An arginine on a lysine-rich loop is the most distinctive residue of this site on the UBC core domain of putative ubiquitin-conjugating enzyme E2 39 from Arabidopsis thaliana. The starting design, a 92-residue minibinder, met it with two acidic side chains and an aromatic ring from helix 3, while helices 4 and 5 covered a more hydrophobic surface nearby. All structures and binding outcomes here were computed, and none came from an assay.

Target sequence: NWVKDIQKEWKILDKNLPETIFVRACESRIDLLRAVIIGAEGTPYHDGLFFFDIQFPDTYPSVPPKVHYHSGGLRINPNLYKCGKVCLSLISTWTGKKREKWLPKESTMLQLLVSIQALILNEKPYYNEPGYEKSMGTPLGESYSKDYSENVFVFSLKTMH

Starting binder: RTLVEKAGITQGDINKLKSMLNAAADEKDEDESERRFDALIKEVKSLFKRKLSGYSMSKKYQIILELLRKHFGGFSQSKQKQILLIMQFAIQ

In silico complex, binder last:
């Protein structure tokens, strides 16, 4: 039962959200969730506020939630588009192996939110771009990564005001 | 001292998880890879039961995020996705 599945997700969120993630239901729509994720310590996103709208599709949990990022016109991560698209294997907007994808009987909204925080808003977002990981550890790659992180940090400060 | 260290998760524990993740993710035979992922899941559950059972769920999430960032950050994105989901399953 779709309504019961959504109610179960809210129970999980109510009990288990880390202190760095906040969620609210949209009062007029049971299928809509608004989330704020705080950037983690040790990342260029630290203390930043990142806003997402999330929708439970009619066939949830057989398919993953739909996620929209509120970019504010700023490009802060290769996986977060200005248009609001979020690229992540867990929600089928990126390629992935079996152990990276949505599992209808096991995957949860909480796992999705934590995955955005940990995998997208990570310490070295430059390397989120496919193929760039090959330069990880090289002087040139690390230089580009540092520049990218500095720009992201500046952009993240703008989202706080 | 890091949250991982405070929880009593040793470098030996971490090295074992790294070895098991590589063995599972790099295995070309799909059935064997799945068996190795099952073994990794069991190992993570056992470790977290011994070391994390006394923590709130919010604190458990903080610990696994620190573990990922500080000890698995050099792994491919695929492997980071895999171990993060496994750790999340293990604390539920």

Each candidate was built on the incumbent, the best design up to that point, and its edits were carried forward only if it took that place.

## Candidate 1: S78H

The binder's Ser78, on helix 5, hydrogen-bonded to the target's Glu100. With S78H, the predicted association seemed to deteriorate, so serine stayed.

Histidine kept the bond and rested against target Gly96, Lys97 and Glu100, but binder Gln77 and Gln82 each lost a hydrogen bond. In this setting, the larger ring may have unsettled its neighbours.

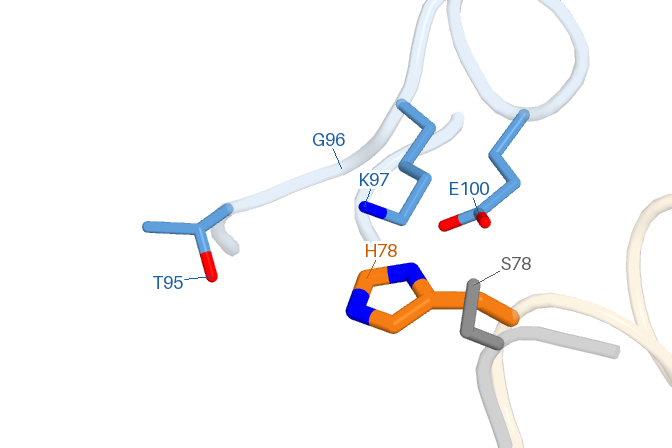
S78H beside target Gly96, Lys97 and Glu100, with the old side chain in gray, the new one in orange and target residues in blue. Each close-up shows one of several predicted models, with close polar atoms joined by dashes; the text follows the consensus of the predictions, so the two can differ.

## Candidate 2: Q62M

Gln62, on binder helix 4, only grazed the target's Glu19. Under Q62M, predicted affinity went up, giving a new incumbent.

Methionine made no lasting target contact in this model, so the contacts leave the gain unexplained.

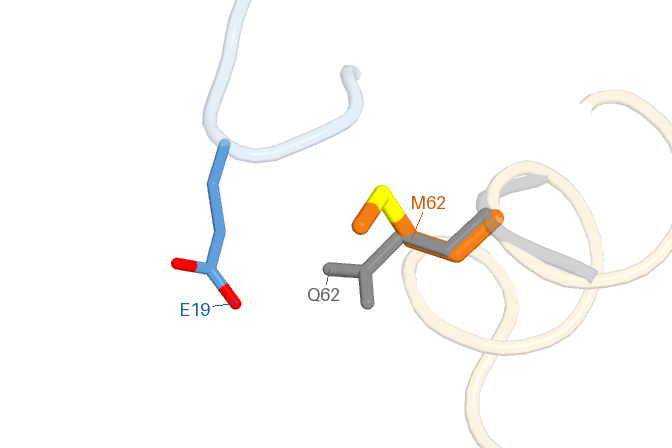
Q62M near the target's Glu19.

## Candidate 3: F89N

The binder's Phe89, on helix 5, lay against target Glu106. When F89N was introduced, the computed verdict for binding was no change, and phenylalanine remained.

Asparagine hydrogen-bonded to target Gln111, while some contacts elsewhere fell away. The polar bond may have roughly repaid the lost packing.

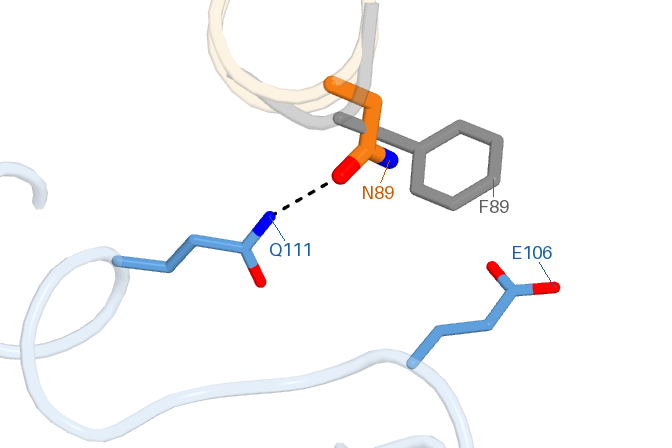
F89N with target Glu106 and Gln111.

## Candidate 4: L85Q

Leu85, on binder helix 5, nestled against the target's Leu90 and Glu100. Carrying L85Q, the modelled complex appeared more stable than the incumbent, and the edit was kept.

Glutamine leaned on the target's loop arginine, Arg99, and hydrogen-bonded to the backbone of target Lys101. An amide can pair with exposed backbone as leucine cannot, which probably suits this charged loop.

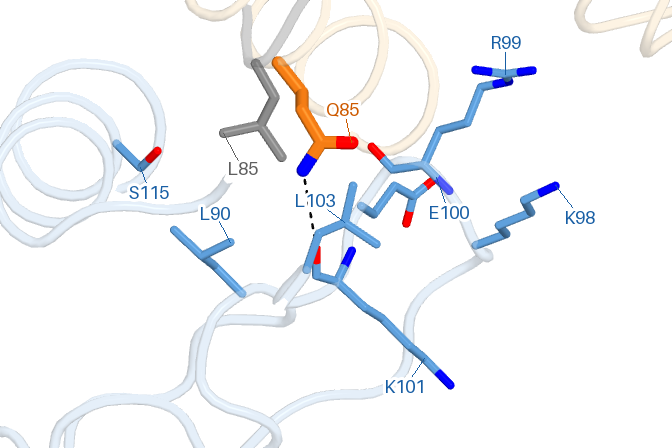
L85Q among target Leu90, Arg99, Glu100 and Lys101.

## Candidate 5: K81A

One turn away, binder Lys81 hydrogen-bonded to target Ser89 and also touched Glu100 and Leu119. With K81A, the predicted association seemed to improve slightly, and alanine was carried forward.

Alanine retained only the Glu100 contact, while binder Gln77 traded its bond to the target's Tyr127 backbone for bonds to Asn79 and Trp94. Burying a lysine's charge may have cost more than its contacts returned.

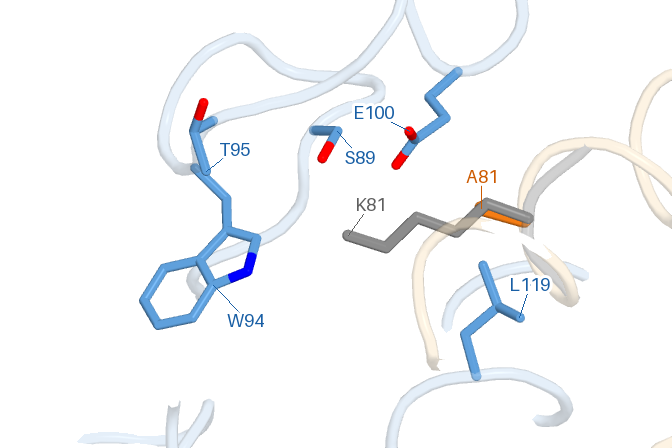
K81A with target Ser89, Trp94, Glu100 and Leu119.

## Candidate 6: F37E/R69H

Phe37, on binder helix 3, rested on target Arg99, while Arg69, on binder helix 4, touched target Ala40 and bonded to the Glu41 backbone. Under F37E/R69H, predicted affinity went down, and both edits were dropped.

Glutamate formed a salt bridge with Arg99, but binder Glu34 lost its bridges to target Lys98 and Arg99. Histidine moved to target Thr43, Ala118 and Asn122. Losing arginine's reach or crowding acids together could have hurt, and this pair cannot separate the two.

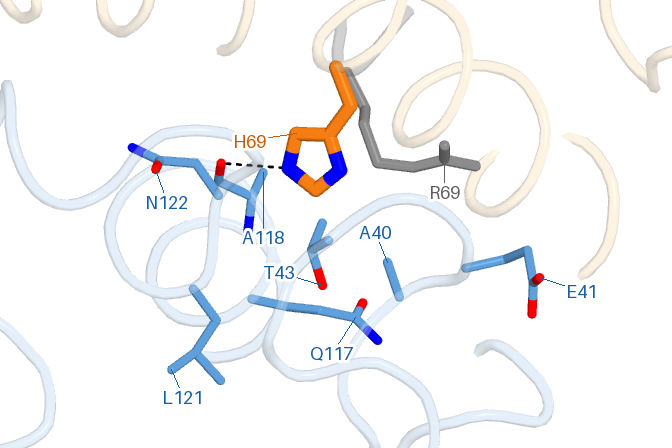
R69H among target Ala40, Glu41, Thr43, Ala118 and Asn122.

## Candidate 7: S76T

Ser76, in the binder loop before helix 5, had no regular partner on the target. When S76T was introduced, the computed verdict was a slight improvement in binding, enough to replace the incumbent.

Threonine touched target Glu133, and binder Gln77 switched a hydrogen bond from target Trp94 to the Leu119 backbone. The extra methyl group may have supplied a little packing.

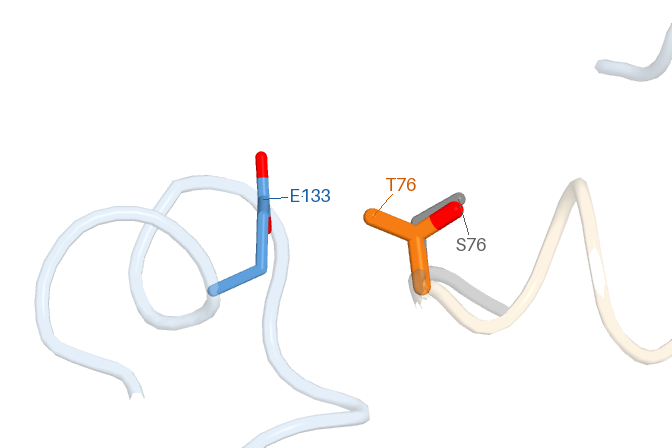
S76T beside the target's Glu133.

## Candidate 8: S58W/Q88F

Ser58, on binder helix 4, bonded to the target's Leu17 backbone, and Gln88, on binder helix 5, sat against target Gln111 and Val114. Carrying S58W/Q88F, the modelled complex appeared about as stable as the incumbent, so neither edit was kept.

Tryptophan preserved the Leu17 bond and engaged target Asn16, while phenylalanine added target Leu110. Binder Tyr61, however, lost contact with target Pro18 and Val114. The big rings may simply have redistributed the packing.

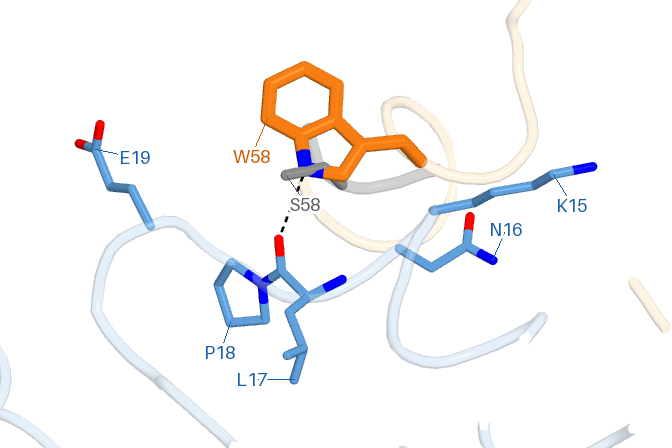
S58W with target Asn16, Leu17 and Pro18.

## Candidate 9: S78H

In the updated incumbent, binder Ser78 still bonded to target Glu100. With S78H, the predicted association again seemed to deteriorate, and the edit was set aside.

Histidine kept that bond, but the bridge from binder Glu34 to target Lys98 disappeared, as did some packing by binder Ala81 and Gln82. These losses differed from those in candidate 1, so no single contact explains both results.

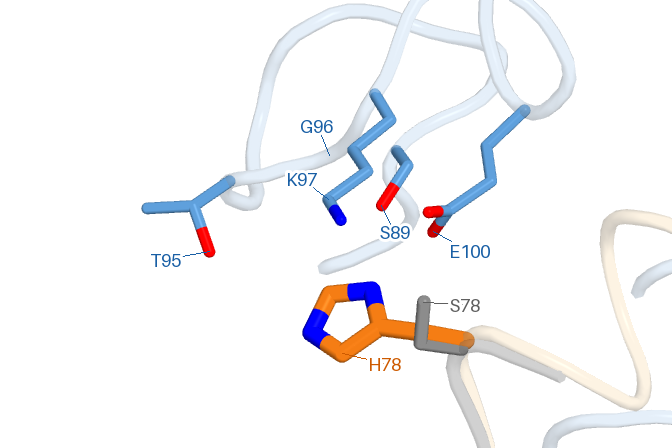
S78H near target Ser89, Lys97 and Glu100.

## Candidate 10: S58A

This edit removed the hydroxyl of binder Ser58, a residue bonded to the target's Leu17 backbone. Under S58A, predicted affinity held steady, and the incumbent stood.

Alanine only brushed target Asn16, Leu17 and Pro18, while binder Arg69 and Lys70 gained salt bridges to target Glu41. The serine's bond was apparently dispensable.

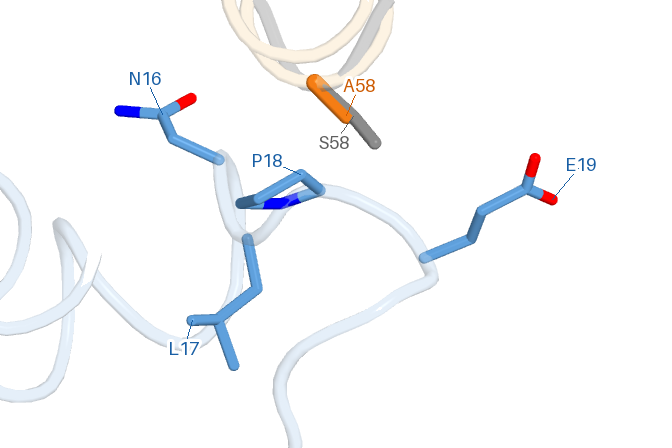
S58A beside target Asn16, Leu17 and Pro18.

## Candidate 11: Q80R

Gln80, on binder helix 5, hardly reached the target's Ala118 and Leu119. When Q80R was introduced, the computed verdict for binding was no change, so glutamine stayed.

Arginine bonded to the Ala118 backbone, but binder Gln77 and Gln85 gave up some hydrogen bonds. This looks like an even exchange of polar contacts.

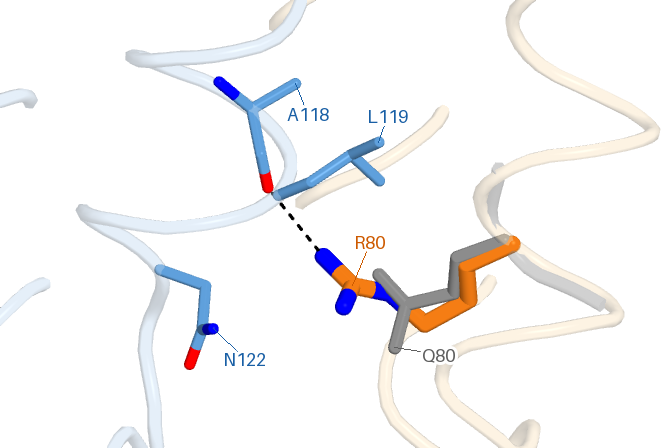
Q80R with target Ala118, Leu119 and Asn122.

## Candidate 12: L68H/S78H

Leu68, on binder helix 4, skimmed target Ala118 and Leu119, while binder Ser78 held its bond to target Glu100. Carrying L68H/S78H, the modelled complex appeared slightly more stable than the incumbent, and both edits were adopted.

His68 remained just as loosely engaged, and His78 kept the Glu100 bond while touching target Lys97. Binder Arg69 gained a salt bridge to target Glu123. The benefit may have been indirect, and this comparison alone credits neither edit.

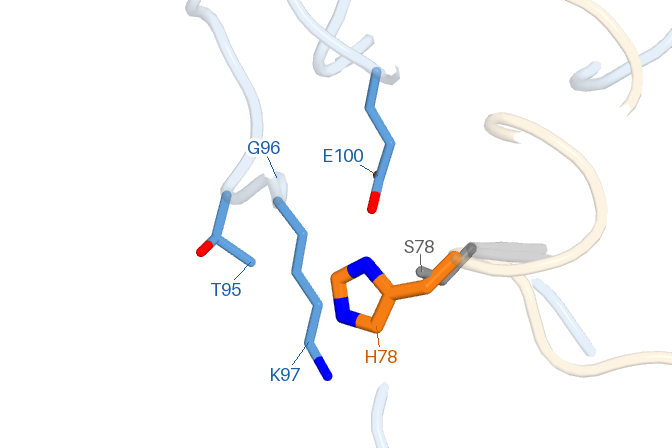
S78H alongside target Thr95, Gly96, Lys97 and Glu100.

## Candidate 13: M57H

Met57, on binder helix 4, lay against the target's Asn16. With M57H, the predicted association seemed to hold, and methionine was retained.

Histidine met the same residue, suggesting that this contact does not require a hydrophobic side chain.

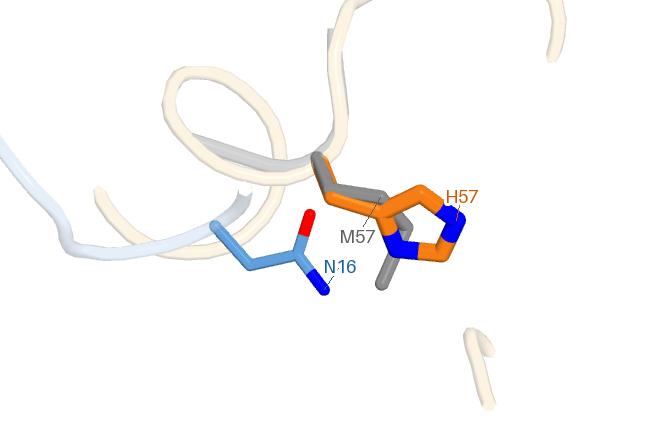
M57H next to the target's Asn16.

## Candidate 14: H78S

Binder His78 touched target Lys97 and bonded to Glu100, and this edit restored serine while leaving binder His68 in place. Under H78S, predicted affinity held steady, so the incumbent kept histidine.

Serine still bonded to Glu100. Since the ring added nothing evident here, L68H is the likelier source of candidate 12's small gain.

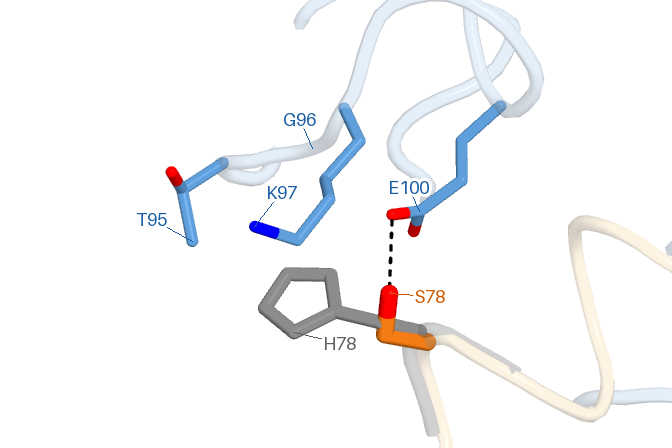
H78S with target Gly96, Lys97 and Glu100.

## Candidate 15: S58A

Binder Ser58 was still bonded to the target's Leu17 backbone. When S58A was introduced into this incumbent, the computed verdict was again no change, and serine remained.

Alanine made only glancing contacts, and this time no new salt bridges appeared. That strengthens the inference that the serine's bond contributed little.

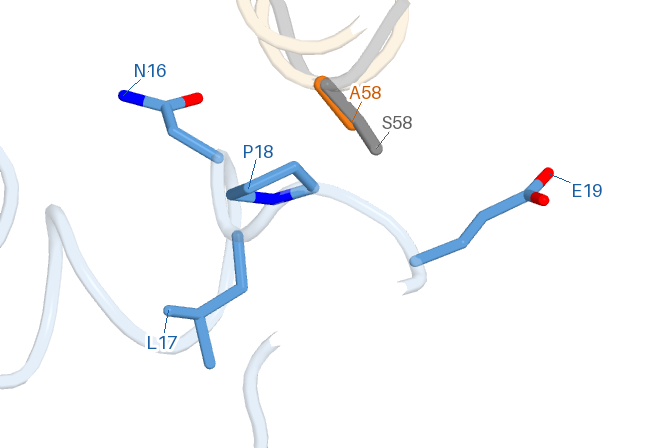
S58A near target Asn16, Leu17, Pro18 and Glu19.

## Candidate 16: F37Q

The ring of binder Phe37 lay against target Arg99. Carrying F37Q, the modelled complex appeared about as stable as the incumbent, which stayed in place.

Glutamine scarcely met Arg99, and binder Glu34 and Asp38 lost their salt bridges to that loop. Either these bridges were worth little, as is common near water, or new contacts compensated, including a bond from binder Gln85 to target Gln111.

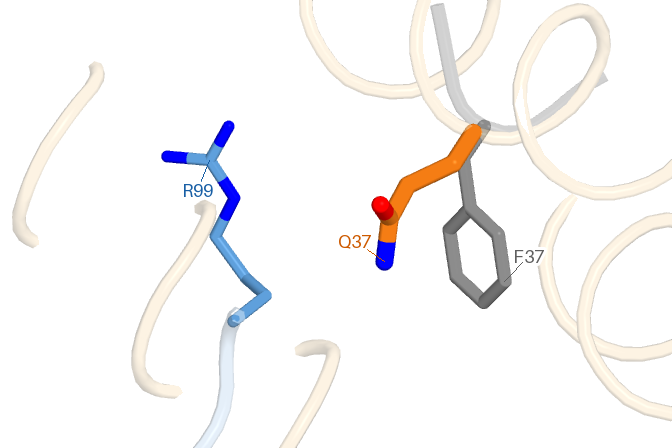
F37Q beside the target's Arg99.

## Candidate 17: K70F/T76F

Lys70, on binder helix 4, had no persistent target contact, and binder Thr76 now only grazed target Glu133. With K70F/T76F, the predicted association seemed to deteriorate, and the pair was discarded.

Phe76 settled against target Glu133 and Met136, while Phe70 found no partner. Binder Leu65 and Arg69 lost packing on target Ala118 and Glu123, respectively. Either ring might have shifted helix 4.

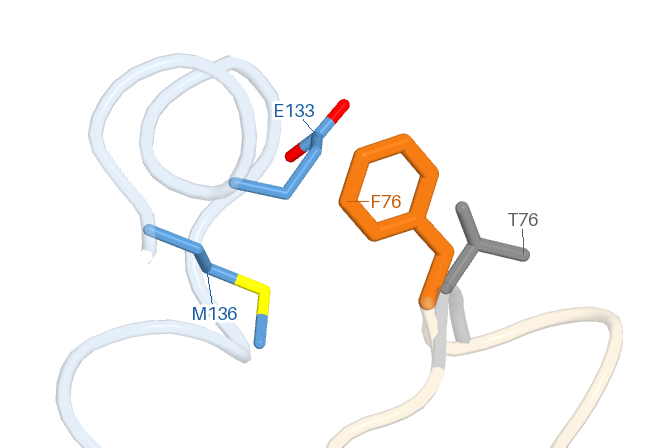
T76F with target Glu133 and Met136.

## What this target wants

The best design was candidate 12, carrying Q62M/L68H/S76T/S78H/K81A/L85Q. It was predicted to bind far better than the start, with a confidently modelled interface.

Final binder: RTLVEKAGITQGDINKLKSMLNAAADEKDEDESERRFDALIKEVKSLFKRKLSGYSMSKKYMIILELHRKHFGGFTQHKQAQILQIMQFAIQ

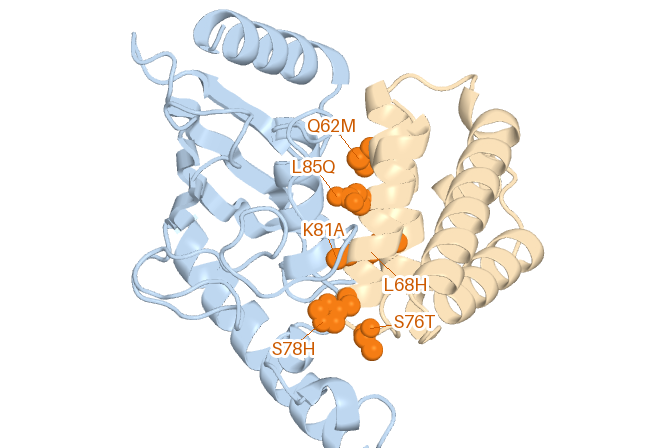
The whole final complex, with the target in pale blue, the binder in pale orange and side chains that differ from the start as orange spheres.

Along binder helix 4, the predictions favor hydrophobic side chains. Tyr61 and Leu65, neither of which was varied, together covered target Pro18, Leu110, Val114 and Ala118. In the final model, binder Met62 also lay against target Pro18, Glu19 and Thr20, a possible explanation for its benefit.

Along binder helix 5, they favor glutamine at 85 to bond with the target's loop backbone, alanine over lysine at 81 and, just before the helix, threonine over serine at 76, the last two by slight margins. Binder Gln77 supplied hydrogen bonds and binder Leu84 packed against target Ser115, Ala118 and Leu119, though neither was edited. Position 78 bonded to target Glu100 as either serine or histidine, but serine is the safer choice, since histidine was tolerated only alongside binder His68.

Binder positions 37, 57, 58, 80 and 89 each accepted a substitution with little predicted effect, and even the conspicuous salt bridges to target Arg99 seemed replaceable. The pairs to avoid are F37E/R69H and K70F/T76F, both of which made new contacts, lost existing ones and weakened predicted binding.